Reading a DNA repair protein's surface, one binder edit at a time

The target is a methylated-DNA–protein-cysteine methyltransferase from Alphaproteobacteria, or possibly one domain of it. Enzymes of this family repair DNA by moving a methyl group from a damaged base onto one of their own cysteines.

Target sequence: MNVCITWFSLPSPVGVLTVYAINNALSALEWGRAPKCKKKPAKVLSGAYEQLEAYFTHKRRHFDLNLAPAGTQFQISVWKAIDKVPYGETRTYGYIAKKLKSSARAVGTACAYNPLPIIIPCHRILGSGGQMTGYSGGAGVETKAQLLHLEGVNLV

The binder is a minibinder, a small protein of 64 residues.

Starting binder sequence: MMTVKEAIEELRKHGVKVEEKEDYIILKAKIDGEDYEFTLRKKYRSDNTFIIRAQALIQLIEEQ

Predicted structure:
Amino acid sequence: MNVCITWFSLPSPVGVLTVYAINNALSALEWGRAPKCKKKPAKVLSGAYEQLEAYFTHKRRHFDLNLAPAGTQFQISVWKAIDKVPYGETRTYGYIAKKLKSSARAVGTACAYNPLPIIIPCHRILGSGGQMTGYSGGAGVETKAQLLHLEGVNLV
Amino acid sequence: MMTVKEAIEELRKHGVKVEEKEDYIILKAKIDGEDYEFTLRKKYRSDNTFIIRAQALIQLIEEQ
Repeated sequence: MNVCITWFSLPSPVGVLTVYAINNALSALEWGRAPKCKKKPAKVLSGAYEQLEAYFTHKRRHFDLNLAPAGTQFQISVWKAIDKVPYGETRTYGYIAKKLKSSARAVGTACAYNPLPIIIPCHRILGSGGQMTGYSGGAGVETKAQLLHLEGVNLV
Repeated sequence: MMTVKEAIEELRKHGVKVEEKEDYIILKAKIDGEDYEFTLRKKYRSDNTFIIRAQALIQLIEEQ
């Protein structure tokens, strides 16, 4: 393994988050504190830290960061479509699927494999009727509900 | 081109204890005298996210 990876961990209302960068682009976000990175963090990580703090303190609604999520062509298309869903709004899996000429099930699977949750806002995608059918980050559906509540979306 | 299986092999070569269960993978390592444990679900887990975390851990071990 000859890539240089840098990262930071950040406390947040939804738990401790660790953000990884390769070649000055964000590549993964995971829950849980990582051991301290010994290398100088990539510049994109300083931006990510600032923007995540601003997001969680209601000072920012949109991320402007260099992202390099790895995935299939279909997964990347789903993540790009999700990224267009505005802060404080939701869409259904079926809505995204229609735009991509796919199925709600395939979109849901791609959402579950999102390597940059929060920043790529898969928490804004719900089942038909507003159902929270799953979330792969943090404490699962509870974390999804917390993120939506932070954005002013109240689910029953 | 690295696979999850190749990443697990490299982790083990670096002294990381890797426990594969039916539904999850557990990584255990000691870094700078501290114990770290990571539990990664097999279902709904990005292979690339696992590989990135594995590479980061190996990088730290090599820097000790």

The site on the target is mixed. Its strands offer a greasy patch that includes W7, Y20, I22 and A28, with the acidic E30 close by. A loop supplies P35 and the positively charged K38 and K39, and A112 and Y113 form another edge. The starting binder lays its second helix over the strand patch, with I52 and A56 facing it, while I31, Y36 and F38 from its strands rest against the target's P35. Binder residues D32 and E63 form salt bridges with the target's K38 and K39.

Everything below is computed: a model predicts both the structures and the outcomes, and no assay has tested any of them. Each round tries one edit on the template, the best design so far, and only an edit predicted to do better is carried forward.

Does S to P at position 46 increase, decrease or leave unchanged the predicted binding? This binder loop residue sits near the target's Y113 and P115, and the serine only grazes them.

Prediction: increased. P46 now rests firmly against the target's Y113. A likely reason is that proline offers a greasier surface to an aromatic ring than serine does. The template now carries P46.

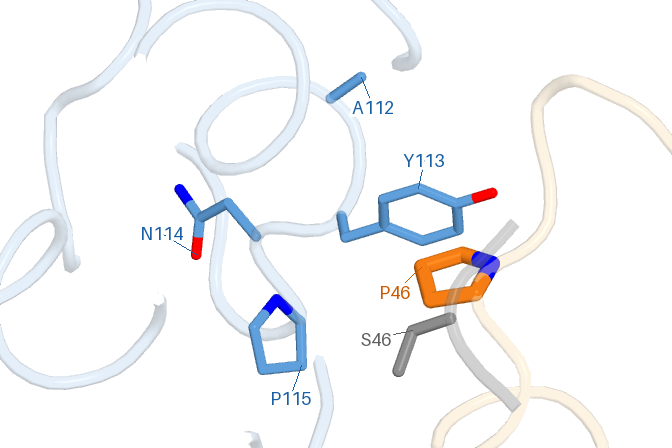
S to P at position 46, with the old side chain in gray, the new one in orange and the target's A112, Y113, N114 and P115 in blue. Only one of the repeated predictions is pictured each time, with dashes for its possible hydrogen bonds; the description keeps to bonds found in a majority of the models.

Which way does predicted binding move with A to I at position 56? This alanine is on the binder's second helix, against the target's W7 and Y20.

Prediction: downward. I56 keeps both contacts and adds the target's I5, yet the binder's E63 loses its packing against K39. The extra bulk may be more than this spot can take. The template keeps A56.

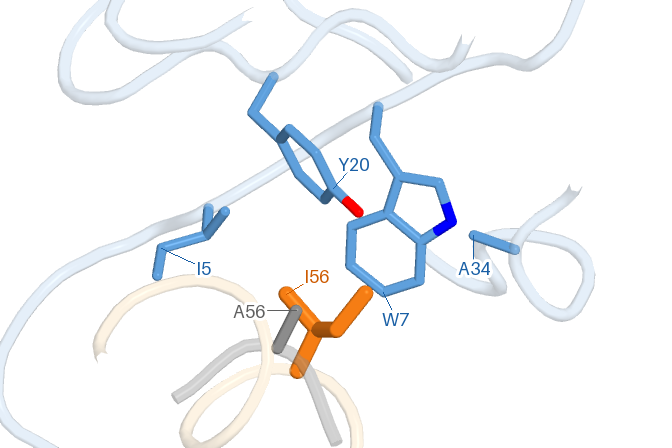
A to I at position 56, shown with the target's I5, W7, Y20 and A34.

If we introduce F to W at position 38, should we expect a better binder? F38 lies on the binder's third strand and packs against the target's P35.

Prediction: no meaningful change. W38 still covers P35, and its side chain adds a hydrogen bond to the backbone of the target's R33. Both residues are aromatic and suit a proline, which may be why the swap costs nothing, though the added bond brings no visible gain. F38 stays.

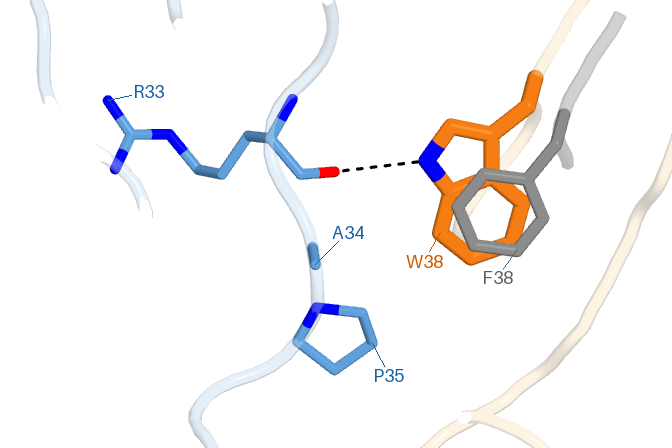
F to W at position 38, shown with the target's R33, A34 and P35.

Is Q to W at position 59 neutral as far as predicted binding goes? From the binder's second helix, Q59 hydrogen-bonds through its side chain to the backbone of the target's I5 and packs against K39.

Prediction: no, it's detrimental. W59 packs against the target's C4 and I5, but the hydrogen bond is gone. Nearby, binder residues A56 and E63 lose their contacts with Y20 and K39. Tryptophan's bulk probably disturbs these neighbors, and its surface doesn't make up for the lost polar contact. Q59 stays.

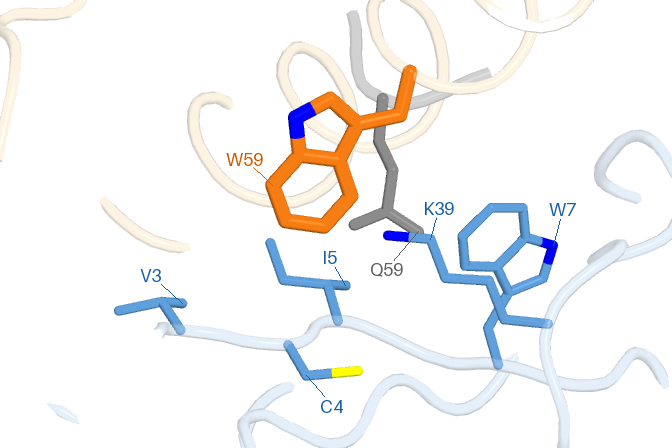
Q to W at position 59, shown with the target's V3, C4, I5, W7 and K39.

Suppose we're deciding whether to order the A to R variant at position 56. Is it predicted to bind better or worse than the template? The alanine there still sits against the target's W7 and Y20.

Prediction: much worse. The model can't settle on a position for R56, so no new contact can be credited to it. Arginine is both long and charged, a poor match for a spot where a small alanine meets two aromatic residues. A56 stays.

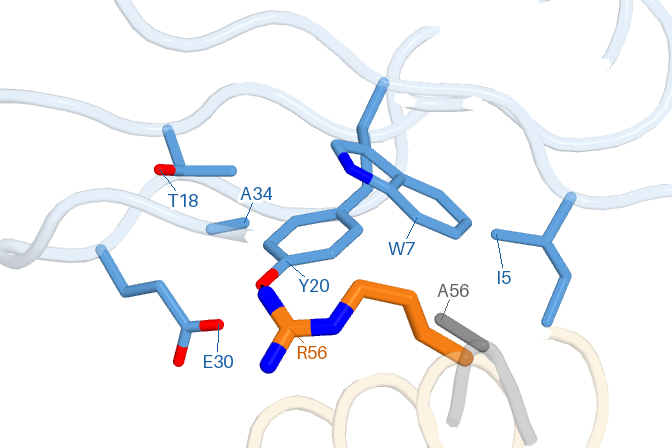
A to R at position 56, shown with the target's I5, W7, T18, Y20, E30 and A34.

How would we classify Q to R at position 59: increased, decreased or unchanged predicted binding? The glutamine being replaced holds the backbone of the target's I5 and touches K39.

Prediction: decreased, by a wide margin. R59 puts a positive charge close to the target's K39, which is also positive. The hydrogen bond to I5 disappears, and so does the salt bridge between the binder's E63 and K39. Repulsion between like charges is the likely culprit. Q59 stays.

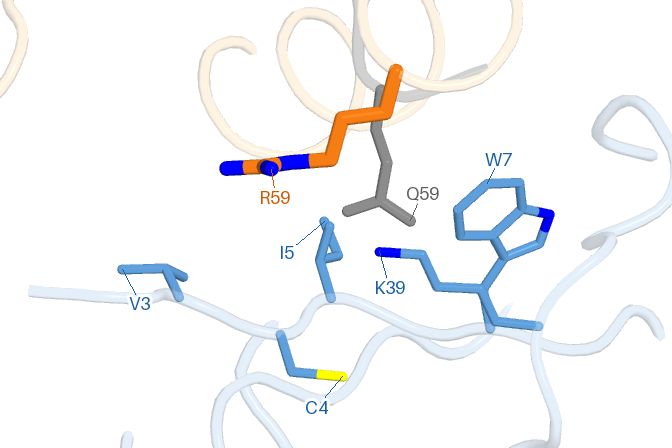
Q to R at position 59, shown with the target's V3, C4, I5, W7 and K39.

Does N to S at position 48 move predicted binding up, down or nowhere? N48 is on the binder's second helix, packed against the target's A70.

Prediction: upward. Oddly, S48 does less than N48 did, only brushing the target's A70 and P115. The contacts don't explain the gain. The template now carries S48 alongside P46.

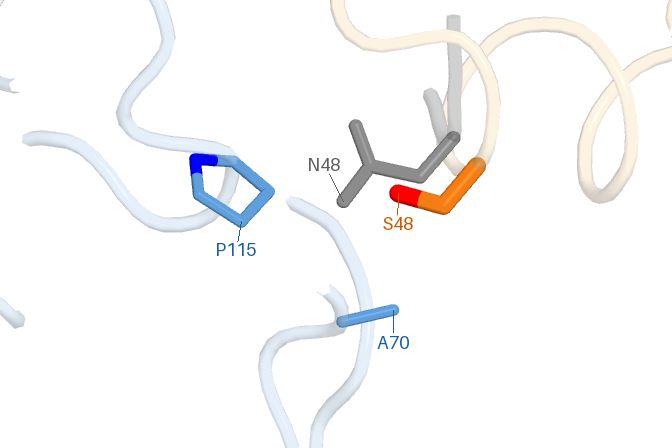
N to S at position 48, shown with the target's A70 and P115.

Should we expect an improvement from F to Y at position 38? The phenylalanine still packs against the target's P35.

Prediction: no, about the same. Y38 has only light contact with the target's R33, A34 and P35. Elsewhere, the binder's L57 gains a contact with P35 while its R53 loses a hydrogen bond to Y20. These small shifts may simply cancel out. F38 stays.

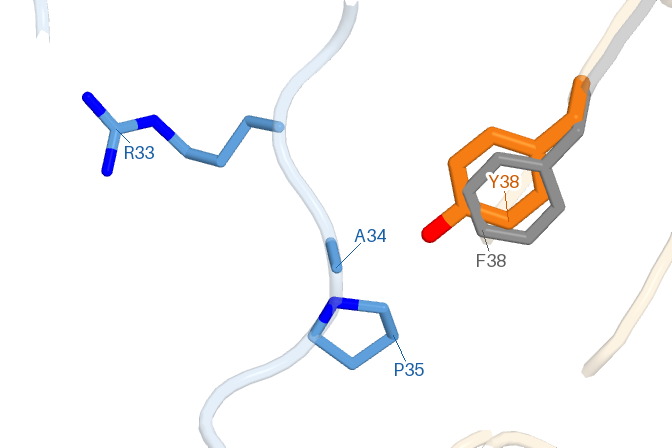
F to Y at position 38, shown with the target's R33, A34 and P35.

Is R to K at position 53 a neutral change for predicted binding? On the binder's second helix, R53 forms a salt bridge with the target's E30 and a hydrogen bond with Y20.

Prediction: no, it's beneficial. K53 keeps the salt bridge and packs against E30, but the bond to Y20 is lost. The binder's L57 gains a contact with the target's P35, while R45 and T49 let go of E30. Keeping a positive charge opposite E30 makes sense, but the contacts don't show clearly why lysine beats arginine. The template now carries K53 with P46 and S48.

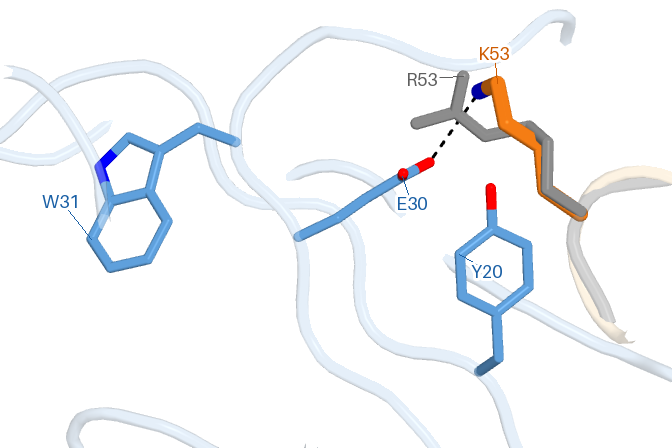
R to K at position 53, shown with the target's Y20, E30 and W31.

With the template changed, is the F to Y variant at position 38 worth ordering this time? F38 is still packed on the target's P35.

Prediction: neither better nor worse. Y38 now reaches the backbone of the target's R33 with a side-chain hydrogen bond. The binder's Y44 gains a backbone hydrogen bond to Y113, and R45 regains its salt bridge with E30. Even so, the extra polar contacts seem to add little overall. F38 stays.

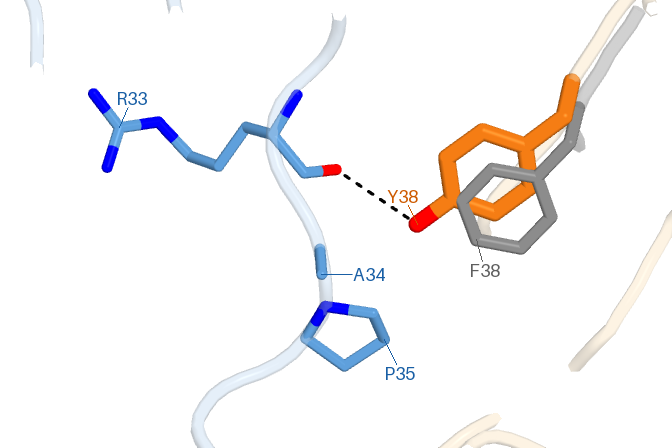
F to Y at position 38 on the updated template, shown with the target's R33, A34 and P35.

Would I to L at position 31 count as increased, decreased or unchanged predicted binding? I31, on the binder's second strand, packs against the target's P35.

Prediction: unchanged. L31 makes the same contact, although the binder's L57 loses its own touch on P35. Isoleucine and leucine are alike in size and greasiness, so a flat result is reasonable. I31 stays.

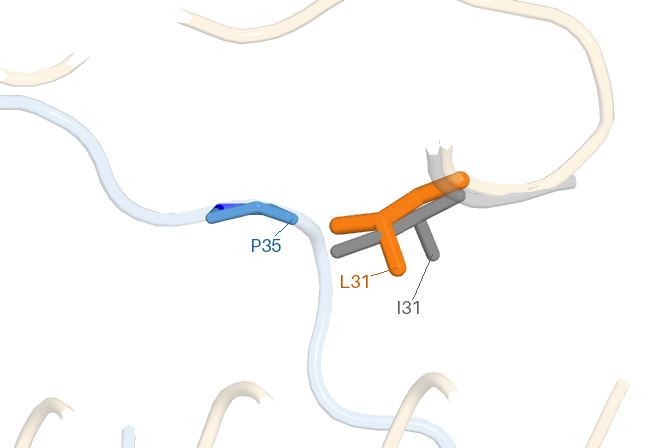
I to L at position 31, shown with the target's P35.

Which direction does predicted binding take with R to T at position 45? This binder loop residue only skims the target's Y113.

Prediction: nowhere; it stays flat. T45 skims Y113 in the same way, while the neighboring Y44 gains a backbone hydrogen bond to that residue. A side chain that does so little at the interface probably has little to lose. R45 stays.

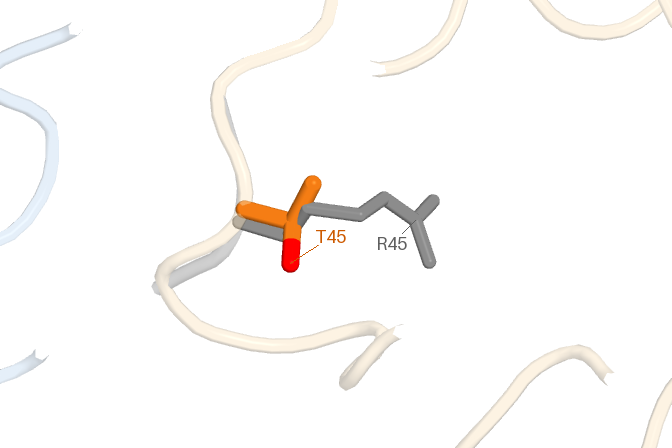
R to T at position 45, where no target residue is close enough to be drawn.

If Q to L is made at position 55, should the binder improve? Q55 sits on the second helix and packs against the target's I5.

Prediction: no meaningful change. L55 packs against I5 as well. Leucine is greasier, but it adds no new contact, which may be why nothing moves. Q55 stays.

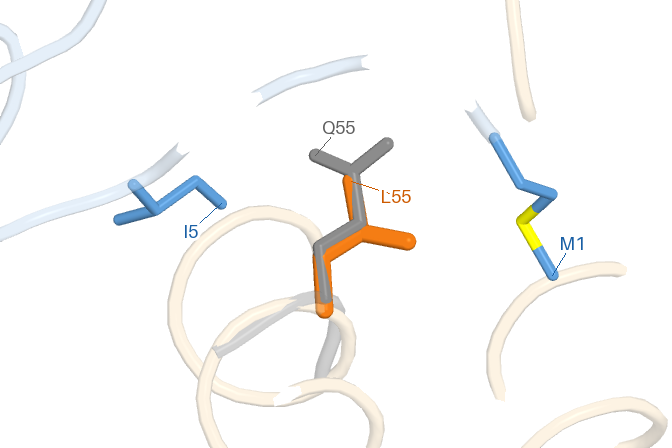
Q to L at position 55, shown with the target's M1 and I5.

Is S to E at position 48 neutral for predicted binding? The serine, carried in from an earlier round, only brushes the target's A70 and P115.

Prediction: no, it's detrimental. E48 packs against A70, so it touches more and still does worse. Glutamate brings a negative charge to a spot where the nearby target side chains, an alanine and a proline, can't pair with it. S48 stays.

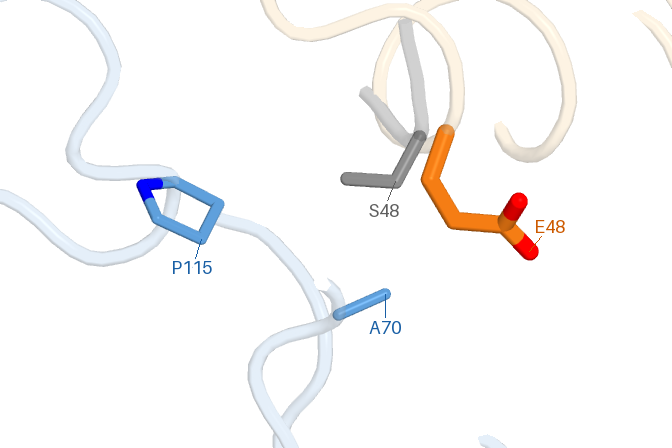
S to E at position 48, shown with the target's A70 and P115.

Does the R to P variant at position 41 earn a place on the order list? R41, at the binder's third strand, packs on the target's S136 and hydrogen-bonds to its backbone through the side chain.

Prediction: it's about the same as the template. P41 holds no steady contact with the target, so the arginine's hydrogen bond appears to contribute little. R41 stays.

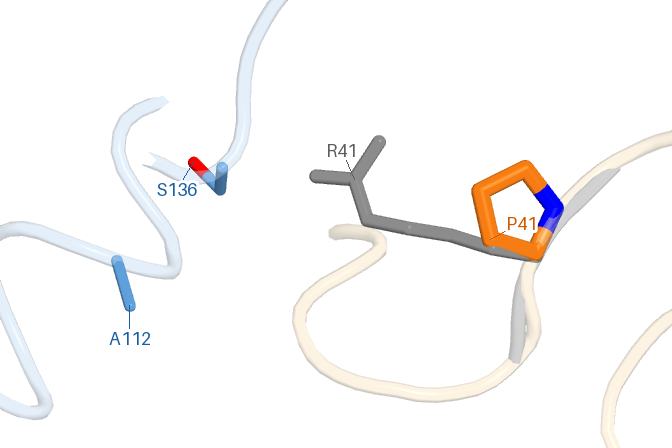
R to P at position 41, shown with the target's A112 and S136.

Is predicted binding increased, decreased or unchanged by L to D at position 60? L60 is on the binder's second helix, nestled against the target's W7, P35 and K38.

Prediction: decreased. D60 still touches W7 and K38, and its backbone hydrogen-bonds to K38, but the contact with P35 is gone. A small, charged side chain is a weak substitute for leucine beside tryptophan and proline, even with a lysine near. L60 stays.

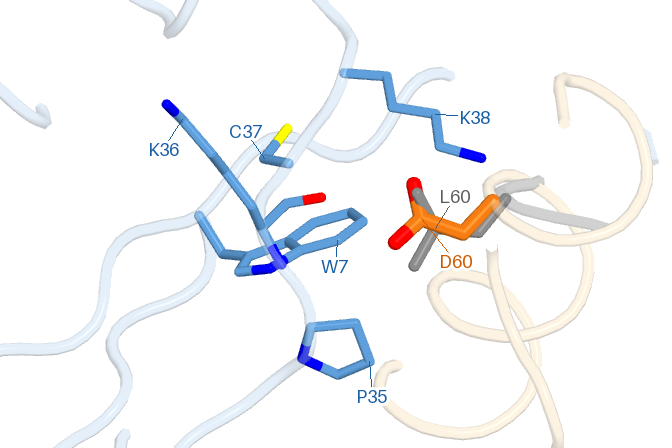
L to D at position 60, shown with the target's W7, P35, K36, C37 and K38.

Where does predicted binding go with L to W at position 60? The leucine is still packed on the target's W7, P35 and K38.

Prediction: sharply downward. W60 keeps all three contacts and adds a side-chain hydrogen bond to the backbone of K36. But the salt bridge between the binder's D32 and the target's K38 is lost, perhaps because the larger side chain disturbs its surroundings. L60 stays.

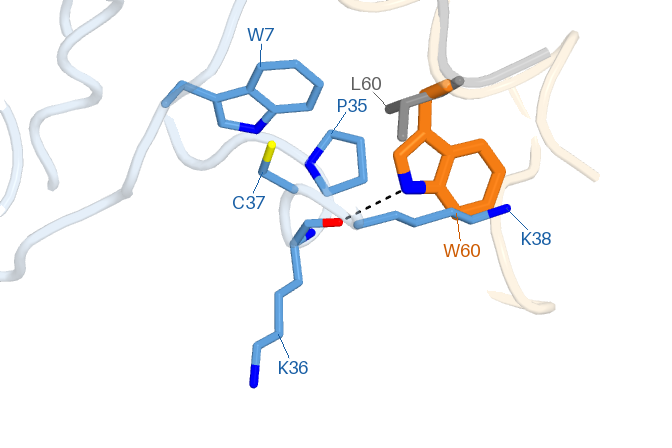
L to W at position 60, shown with the target's W7, P35, K36, C37 and K38.

The best design overall is therefore the template with P46, S48 and K53, predicted to be far better than the starting binder.

Final binder sequence: MMTVKEAIEELRKHGVKVEEKEDYIILKAKIDGEDYEFTLRKKYRPDSTFIIKAQALIQLIEEQ

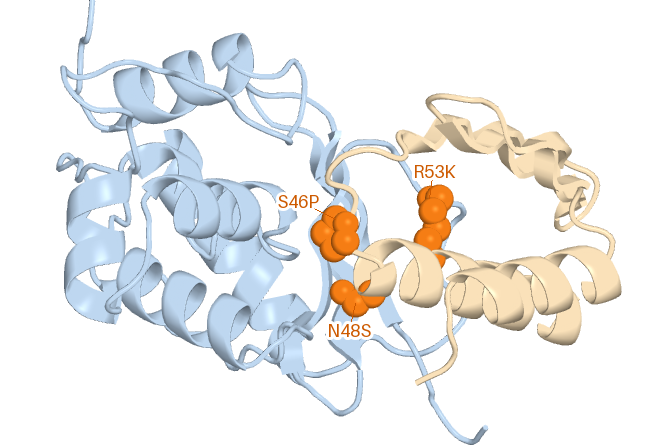
The whole final complex, with the target in pale blue, the binder in pale orange and the side chains that differ from the start as orange spheres.

So what does this target want from a binder? The predictions favor a second helix that fits the strand patch closely. Position 56 wants a small residue: alanine beats isoleucine, and arginine is far worse. Position 60 wants leucine, since aspartate and tryptophan both lose ground. Position 59 wants glutamine, which can hold the backbone of the target's I5; tryptophan gives that up, and arginine also crowds K39 with a like charge. At 53, a positive charge facing E30 is favored, with lysine ahead of arginine for reasons that remain unclear.

Toward the edge near Y113, proline is favored at 46. Serine does best at 48, ahead of asparagine and glutamate, though its few contacts don't say why.

Around the target's P35, the choice is looser. Phenylalanine, tyrosine and tryptophan are about equal at 38, as are isoleucine and leucine at 31. Positions 41, 45 and 55 also tolerated the one swap each received. I52, on the greasy patch, and D32 and E63, which pair with the target's lysines, look important in the predicted structure but were never varied themselves.

What to avoid is extra bulk at 56 and 60, and positive charge beside K39. More contacts are also no guarantee: several edits gained a contact or a hydrogen bond and were still predicted to bind no better, or worse.